# Side-chain swaps in a minibinder against a DUF488 protein

The site on this DUF488 domain-containing protein from Microbacteriaceae mixes two kinds of chemistry. Tryptophan and leucine side chains offer nonpolar surface to bury, but they lie among arginines and lysines, whose positive charges are costly to remove from water without a partner. A binder has to accommodate both.

Target sequence: MTTIHVKRIRDAADASDGTRILVNRLWPRGISKERAALTMWLKEITPSNELRKAYHGGELDADAFAAAYRGELEADDEARAEARVELRRLLAEHETVTLLFDAANTEFNHATVLREWILEGGLDATR

Starting design, a 94-residue minibinder: SEDEGYTPEESRRLAEEQTREIVRAIRRKIKDEREREELIRRAERILERLSGSARLVPDFFEAFMTTLEMPGNAESLLELLEDTEEEVDELEAQ

Predicted starting complex, target first:
């Protein structure tokens, strides 16, 4: 179905990225809009500022972060529901989507959690 | 320009110019008075702290103006300011 990649925003944009979606809560410093070459900045699909700080500050290990973030992705609040609708639309309309992140750990971060959640059917199970 | 040839005086003038542009943008786009005053106060302080850097001020400016274009921008801008303050605190501690 739709191919979903995760990639650092700081890596060069490539045609194989397809639809480029930034999933960072903050705009990455030093990255121009031209270099980012985004289809969409979907900040409301990202971890809350509180969760981001708790993980960055060492209060949560990776498993606890992933569980908490999945809980946030499934929340009923309007902003997250709207972000889920927009993400569903982008996935339905495009063959390839790349979730762009700016995090030090490229093997595990909120974008990798988001991708796995989508692939597990989490997005389809929500409203 | 990206050029490393800025004198300290030129770097301060850039910071003052971009601070004025940010303040004007906040006043145009942020309707709530309390949010406006908080954003202005914190943005002015952070830009003053960054004013010796010809690169950090424009990088912050671009992130700020890009964020201001988003819905729900006041909360997002406060988050950006808090993150930037933490970064500057770390740089100054070195």

All structures and outcomes described here are computed predictions, and none has been tested at the bench. The starting design meets the target with helices 3 and 4. Each trial alters the running best and is compared with it.

## The acidic end of helix 4 and the middle of helix 3

Trial 1 combines E86I and E87D in helix 4, where Glu86 forms a salt bridge with target Lys53 and Glu87 with target Arg29. Predicted affinity falls sharply, and the starting design remains the running best. The variant cannot be placed reliably on the target. Removing one acid and shortening the other may disrupt both pairings, but their effects cannot be separated.

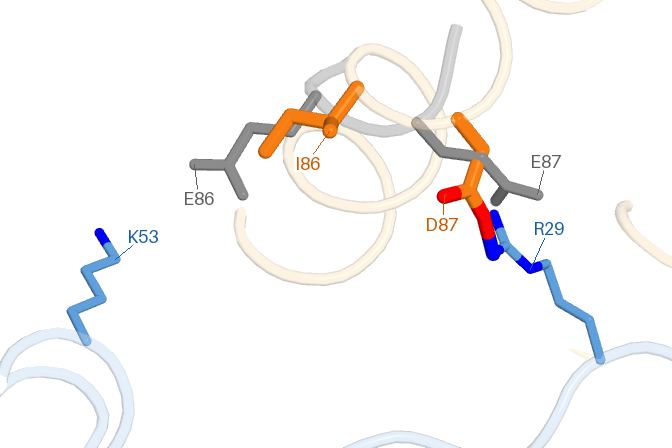
E86I and E87D beside target Arg29 and Lys53, with old side chains in gray, new ones in orange and target residues in blue. The close-ups each come from a single predicted structure, whose polar contacts are dashed; a bond that most other predictions lack is treated as absent in the text.

Trial 2 makes the swap T66I in helix 3, where Thr66 rests against target Trp27, Lys33 and Trp41. The variant is a better predicted binder and becomes the running best. Ile66 stays against Trp27 and Lys33 but no longer meets Trp41. Isoleucine keeps threonine's branched shape without the hydroxyl, which probably suits an indole ring and the hydrocarbon stem of a lysine.

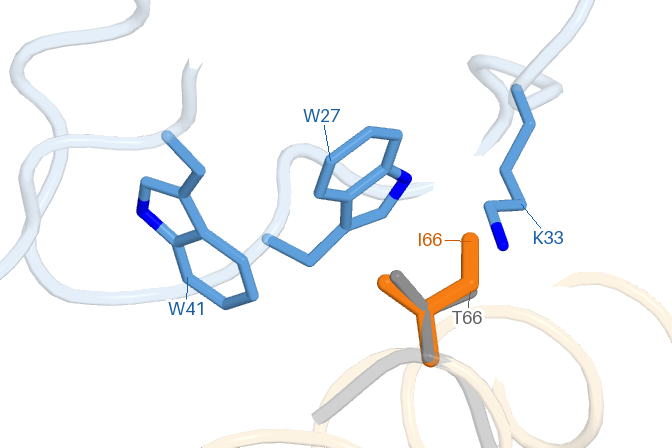
T66I with target Trp27, Lys33 and Trp41.

## The center of helix 4 and positions outside the interface

In trial 3, D83M replaces a helix 4 aspartate that touches target Leu26 and forms salt bridges with target Arg29 and Arg52. Predicted affinity drops steeply, so Asp83 stays. Met83 lies against target Arg25, Leu26, Asn49 and Arg52, while binder Leu80 settles onto Leu26 and binder Glu86 pairs with Arg52. The added packing apparently cannot replace a negative charge between arginines.

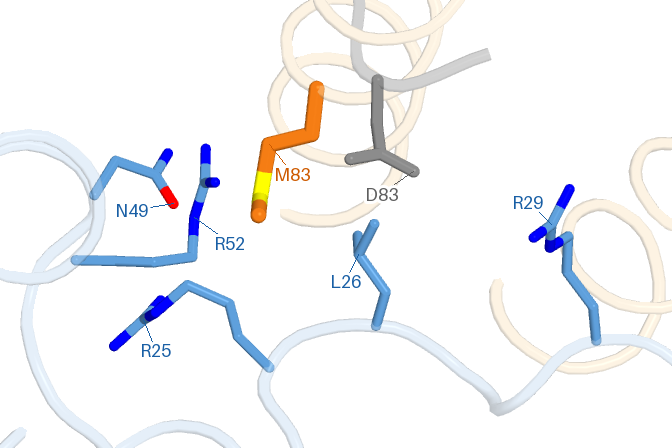
D83M among target Arg25, Leu26, Arg29, Asn49 and Arg52.

Trial 4 tests E90A farther along helix 4, at a glutamate with no lasting target contact. Predicted affinity is essentially unchanged, and the swap is not kept. Ala90 also stays clear of the target, suggesting that this unpaired acid adds little despite the site's positive charge.

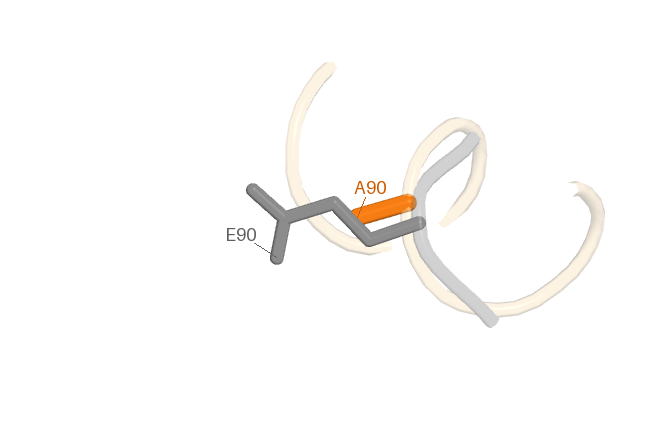
E90A, with no target residue near enough to draw.

Trial 5 pairs S53F in a binder loop with V88L in helix 4. Neither original residue holds a contact with the target. Predicted affinity rises, and both swaps join the running best. Phe53 and Leu88 make no steady contact either, so the interface does not explain the gain. An effect on the binder's own fold is possible, though neither swap can be credited alone.

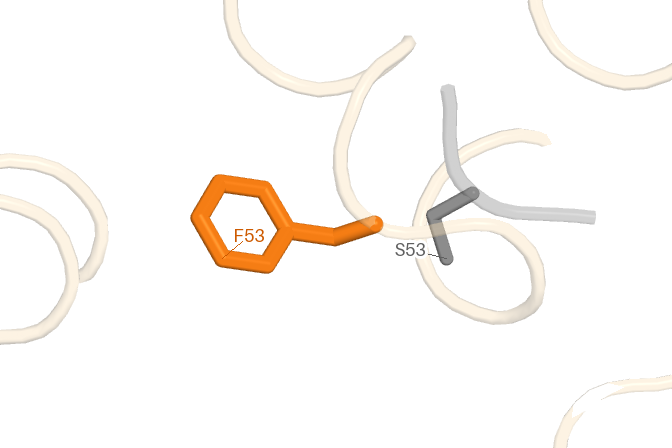
S53F, with no target residue within drawing distance.

## Helix 3 along the target loop

Trial 6 introduces A63E in helix 3 and T84H in helix 4. Ala63 sits against target Trp27, and Thr84 hydrogen-bonds to target Arg29. The result is a much poorer predicted binder and is set aside. Glu63 still touches Trp27 and adds a salt bridge to Arg29, which His84 also leans on and hydrogen-bonds to. However, binder Asp59 loses target Gly30, and binder Glu79 loses target Asn49. One or both larger side chains may crowd the loop and shift the binder.

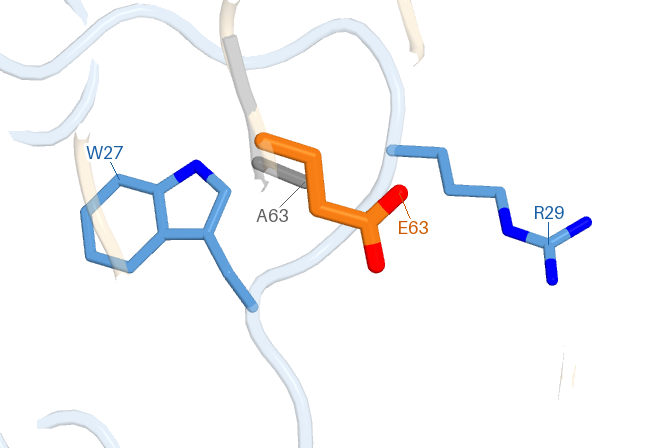
A63E next to target Trp27 and Arg29.

Trial 7, E62H, changes a helix 3 glutamate that lies against target Ser32. Predicted affinity falls a long way, and Glu62 is retained. His62 makes no stable contact with the target, perhaps because its ring cannot follow the loop as a flexible side chain can.

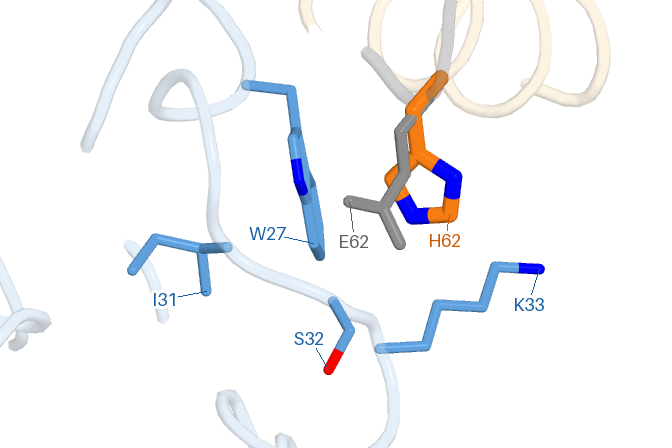
E62H with target Trp27, Ile31, Ser32 and Lys33.

## The early turns of helix 4 and the adjoining face of helix 3

In trial 8, S76D replaces the helix 4 serine that hydrogen-bonds to target Lys43. This is a far poorer predicted binder, and the running best stands. Asp76 forms salt bridges with target Arg25 and Lys43, but binder Glu79 gives up those same partners and turns to target Lys53. Binder Asp83 also loses its bridge to target Arg29, which now touches binder Asp59 and Ala63. The new acid seems to compete with an existing charge network.

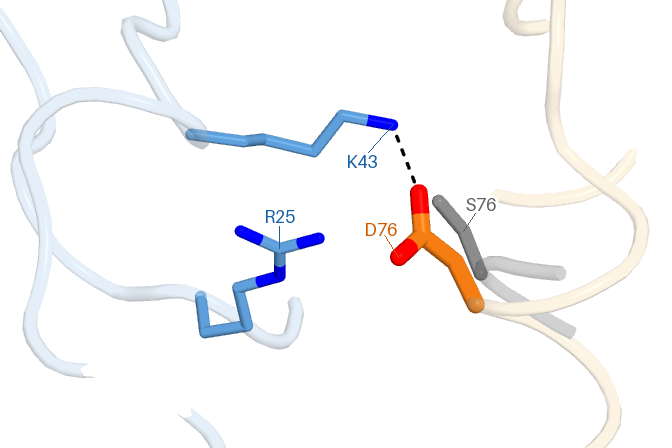
S76D beside target Arg25 and Lys43.

Trial 9 makes L80Q in helix 4, where the leucine only grazes target Leu26 and Arg29. Predicted affinity falls, so Leu80 stays. Gln80 still brushes Leu26, but the hydrogen bonds from binder Ser76 to target Lys43 and from binder Thr84 to target Arg29 disappear, as does the contact of binder Glu79 with target Asn49. The leucine may help to position its polar neighbors.

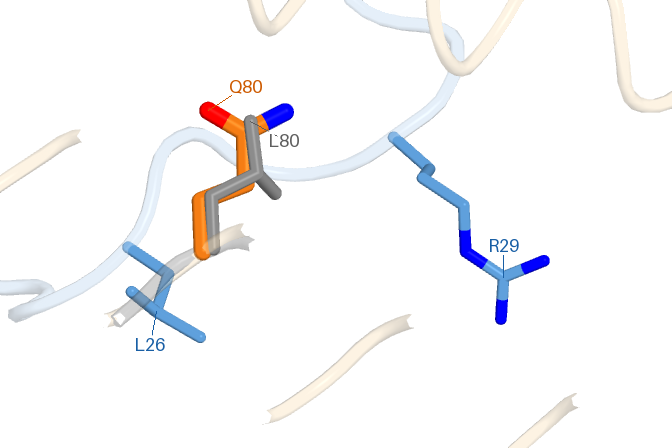
L80Q with target Leu26 and Arg29.

Trial 10 applies T67I to a helix 3 threonine in light contact with target Trp27 and Trp41. Predicted affinity falls markedly, and the swap is dropped. No dependable bound arrangement emerges, so contacts cannot show the cause. There may be too little room for isoleucine here, although the same swap helps one position earlier.

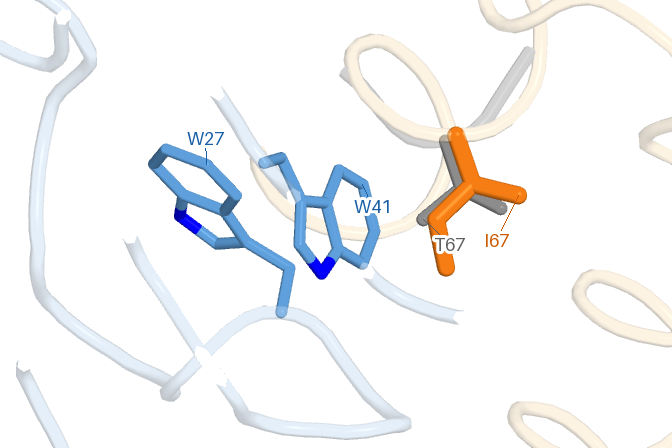
T67I laid onto the earlier design's pose, with target Trp27 and Trp41.

Trial 11 combines E62L in helix 3 with E79Q in helix 4. Glu62 touches target Ser32, while Glu79 forms salt bridges with target Arg25 and Lys43 and rests on target Asn49. The pair gives a much poorer predicted binder, and neither swap is kept. Leu62 still meets Ser32, and Gln79 hydrogen-bonds to Asn49 but has no salt bridges. The lost charge at position 79 is a plausible cause, though the leucine may contribute.

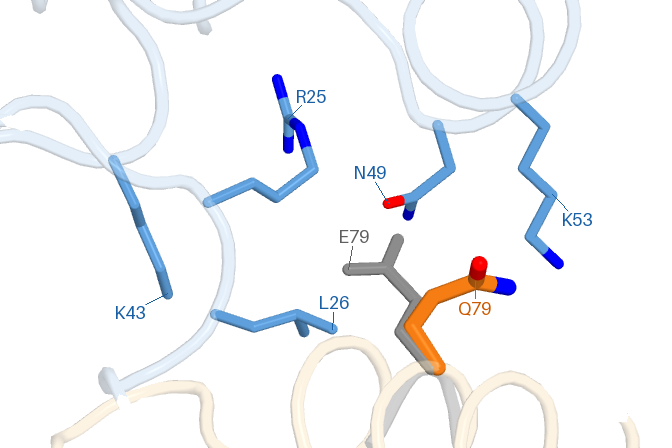
E79Q among target Arg25, Leu26, Lys43, Asn49 and Lys53.

Trial 12 tests E62Q, again at the glutamate beside target Ser32. Predicted affinity holds about level, and the running best keeps Glu62. Gln62 preserves the Ser32 contact and adds a hydrogen bond to the backbone of target Ile31. Taken with the histidine and leucine variants, this suggests that a flexible polar side chain of this length matters more than its charge.

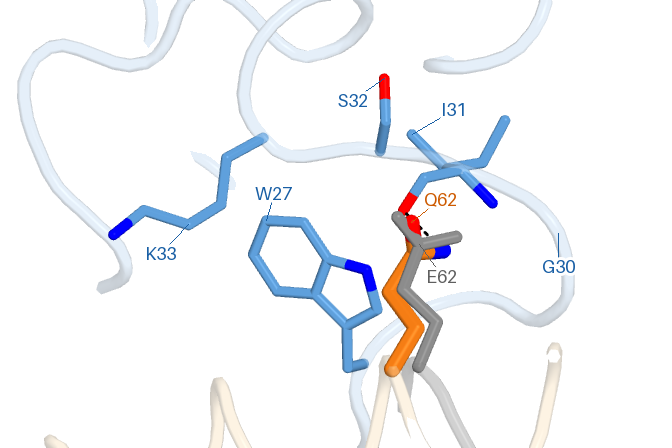
E62Q with target Trp27, Gly30, Ile31, Ser32 and Lys33.

Trial 13, S76K, returns to the serine that hydrogen-bonds to target Lys43. The fall in predicted affinity is large, and Ser76 remains. The variant has no convincing placement on the target. Repulsion from Lys43 is a likely factor, but since aspartate also fares badly, added bulk or charge of either sign may be unwelcome.

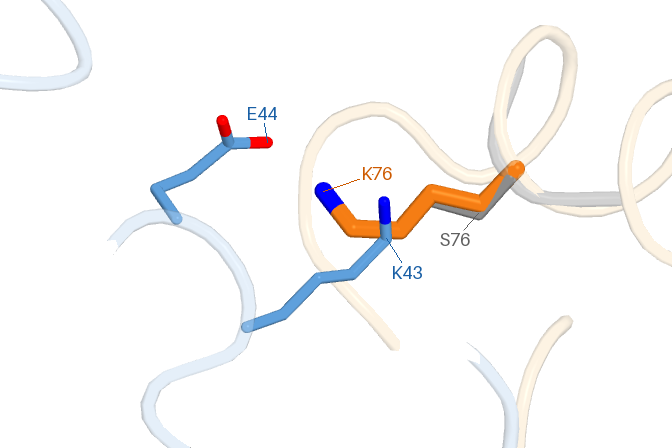
S76K laid onto the earlier design's pose, with target Lys43 and Glu44.

## Positions facing the target's tryptophans and lysines

In trial 14, I66M replaces the helix 3 isoleucine that lies on target Trp27 and Lys33. The variant is a poorer predicted binder, so Ile66 stays. Met66 touches the same residues, while binder Ser76 gains packing against target Lys43 and binder Glu79 loses target Asn49. Isoleucine's advantage may come from being more nonpolar than threonine and more rigid than methionine.

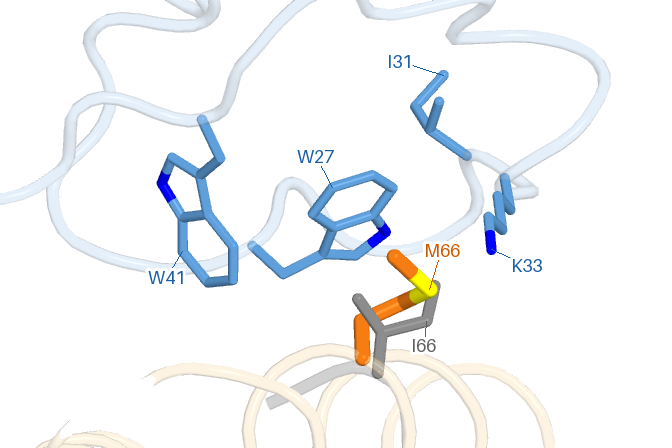
I66M with target Trp27, Ile31, Lys33 and Trp41.

Trial 15 joins S76A and E82Y in helix 4, where Ser76 hydrogen-bonds to target Lys43 and Glu82 forms a salt bridge with target Lys53. Predicted affinity falls, and both swaps are discarded. Ala76 touches Lys43 without the hydrogen bond, Tyr82 finds no steady partner, and binder Asp59 loses target Gly30. Either missing polar interaction could account for the decline.

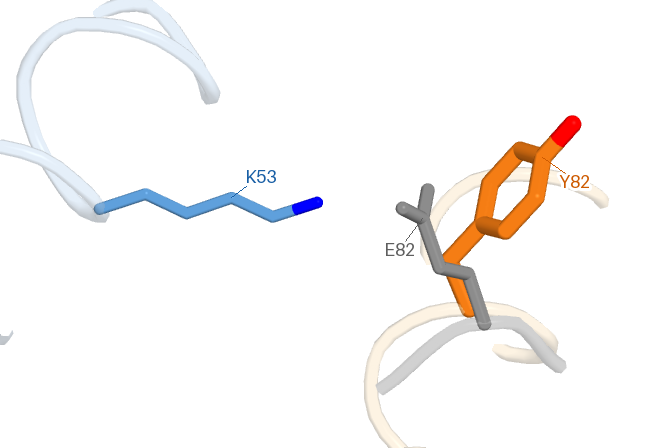
E82Y with target Lys53.

Trial 16 makes P71L in helix 3, at a proline with no persistent target contact. Predicted affinity rises, making this the running best. Leu71 reaches target Trp41 and Lys43, while binder Thr67 closes onto Trp41 and binder Ser76 onto Lys43. The extended packing appears to outweigh the loss of binder Asp59's contact with target Gly30 and binder Glu82's bridge to target Lys53. Removing proline may also make the helix more regular.

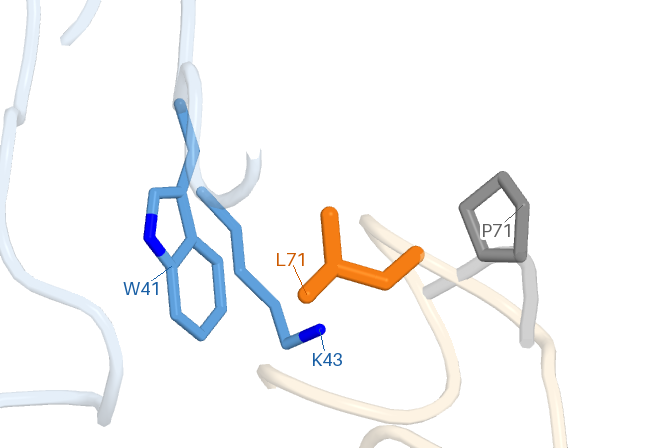
P71L beside target Trp41 and Lys43.

## The whole interface

The best design overall carries S53F, T66I, P71L and V88L. It is a far better predicted binder than the starting design, and its interface is modelled with confidence.

Final sequence: SEDEGYTPEESRRLAEEQTREIVRAIRRKIKDEREREELIRRAERILERLSGFARLVPDFFEAFMITLEMLGNAESLLELLEDTEEELDELEAQ

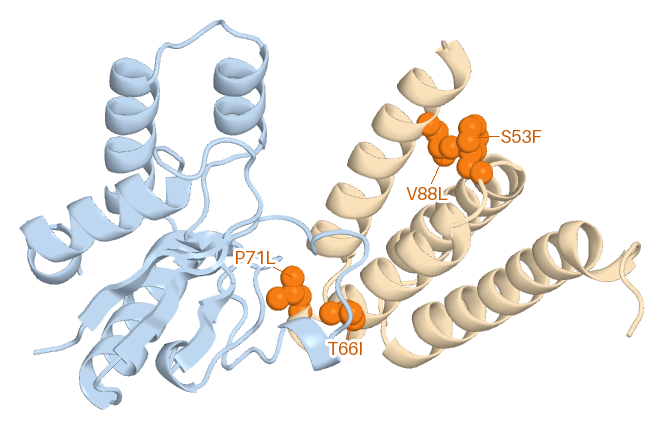
The final complex, with the target in pale blue, the binder in pale orange and side chains that differ from the start as orange spheres.

On helix 3, the predictions favor a largely nonpolar face over target Trp27 and Trp41, built from Ile66, Met70 and Leu71 alongside the smaller Ala63 and Thr67. At its edge, glutamate or glutamine at binder position 62 meets target Ser32, and binder Glu69 pairs with target Lys33. Met70 and Glu69 are never varied, so their roles rest on modelled contacts alone.

On helix 4, they favor well-placed acids: Glu79 toward target Arg25 and Lys43, Asp83 and Glu87 toward target Arg29, and Glu86 toward target Lys53. Of these, only Asp83 is tested singly. Binder Ser76 and Thr84 supply small hydrogen-bonding side chains, with Leu80 as nonpolar support. Away from the interface, binder Phe53 and Leu88 are favored as a pair.

The predictions argue against removing the paired acids, placing either charge at binder position 76, or using histidine at 62, methionine at 66, isoleucine at 67 or glutamine at 80. They also disfavor enlarging positions 63 and 84 together. Even on this positively charged site, an added salt bridge is not expected to help if it displaces the pairings already present.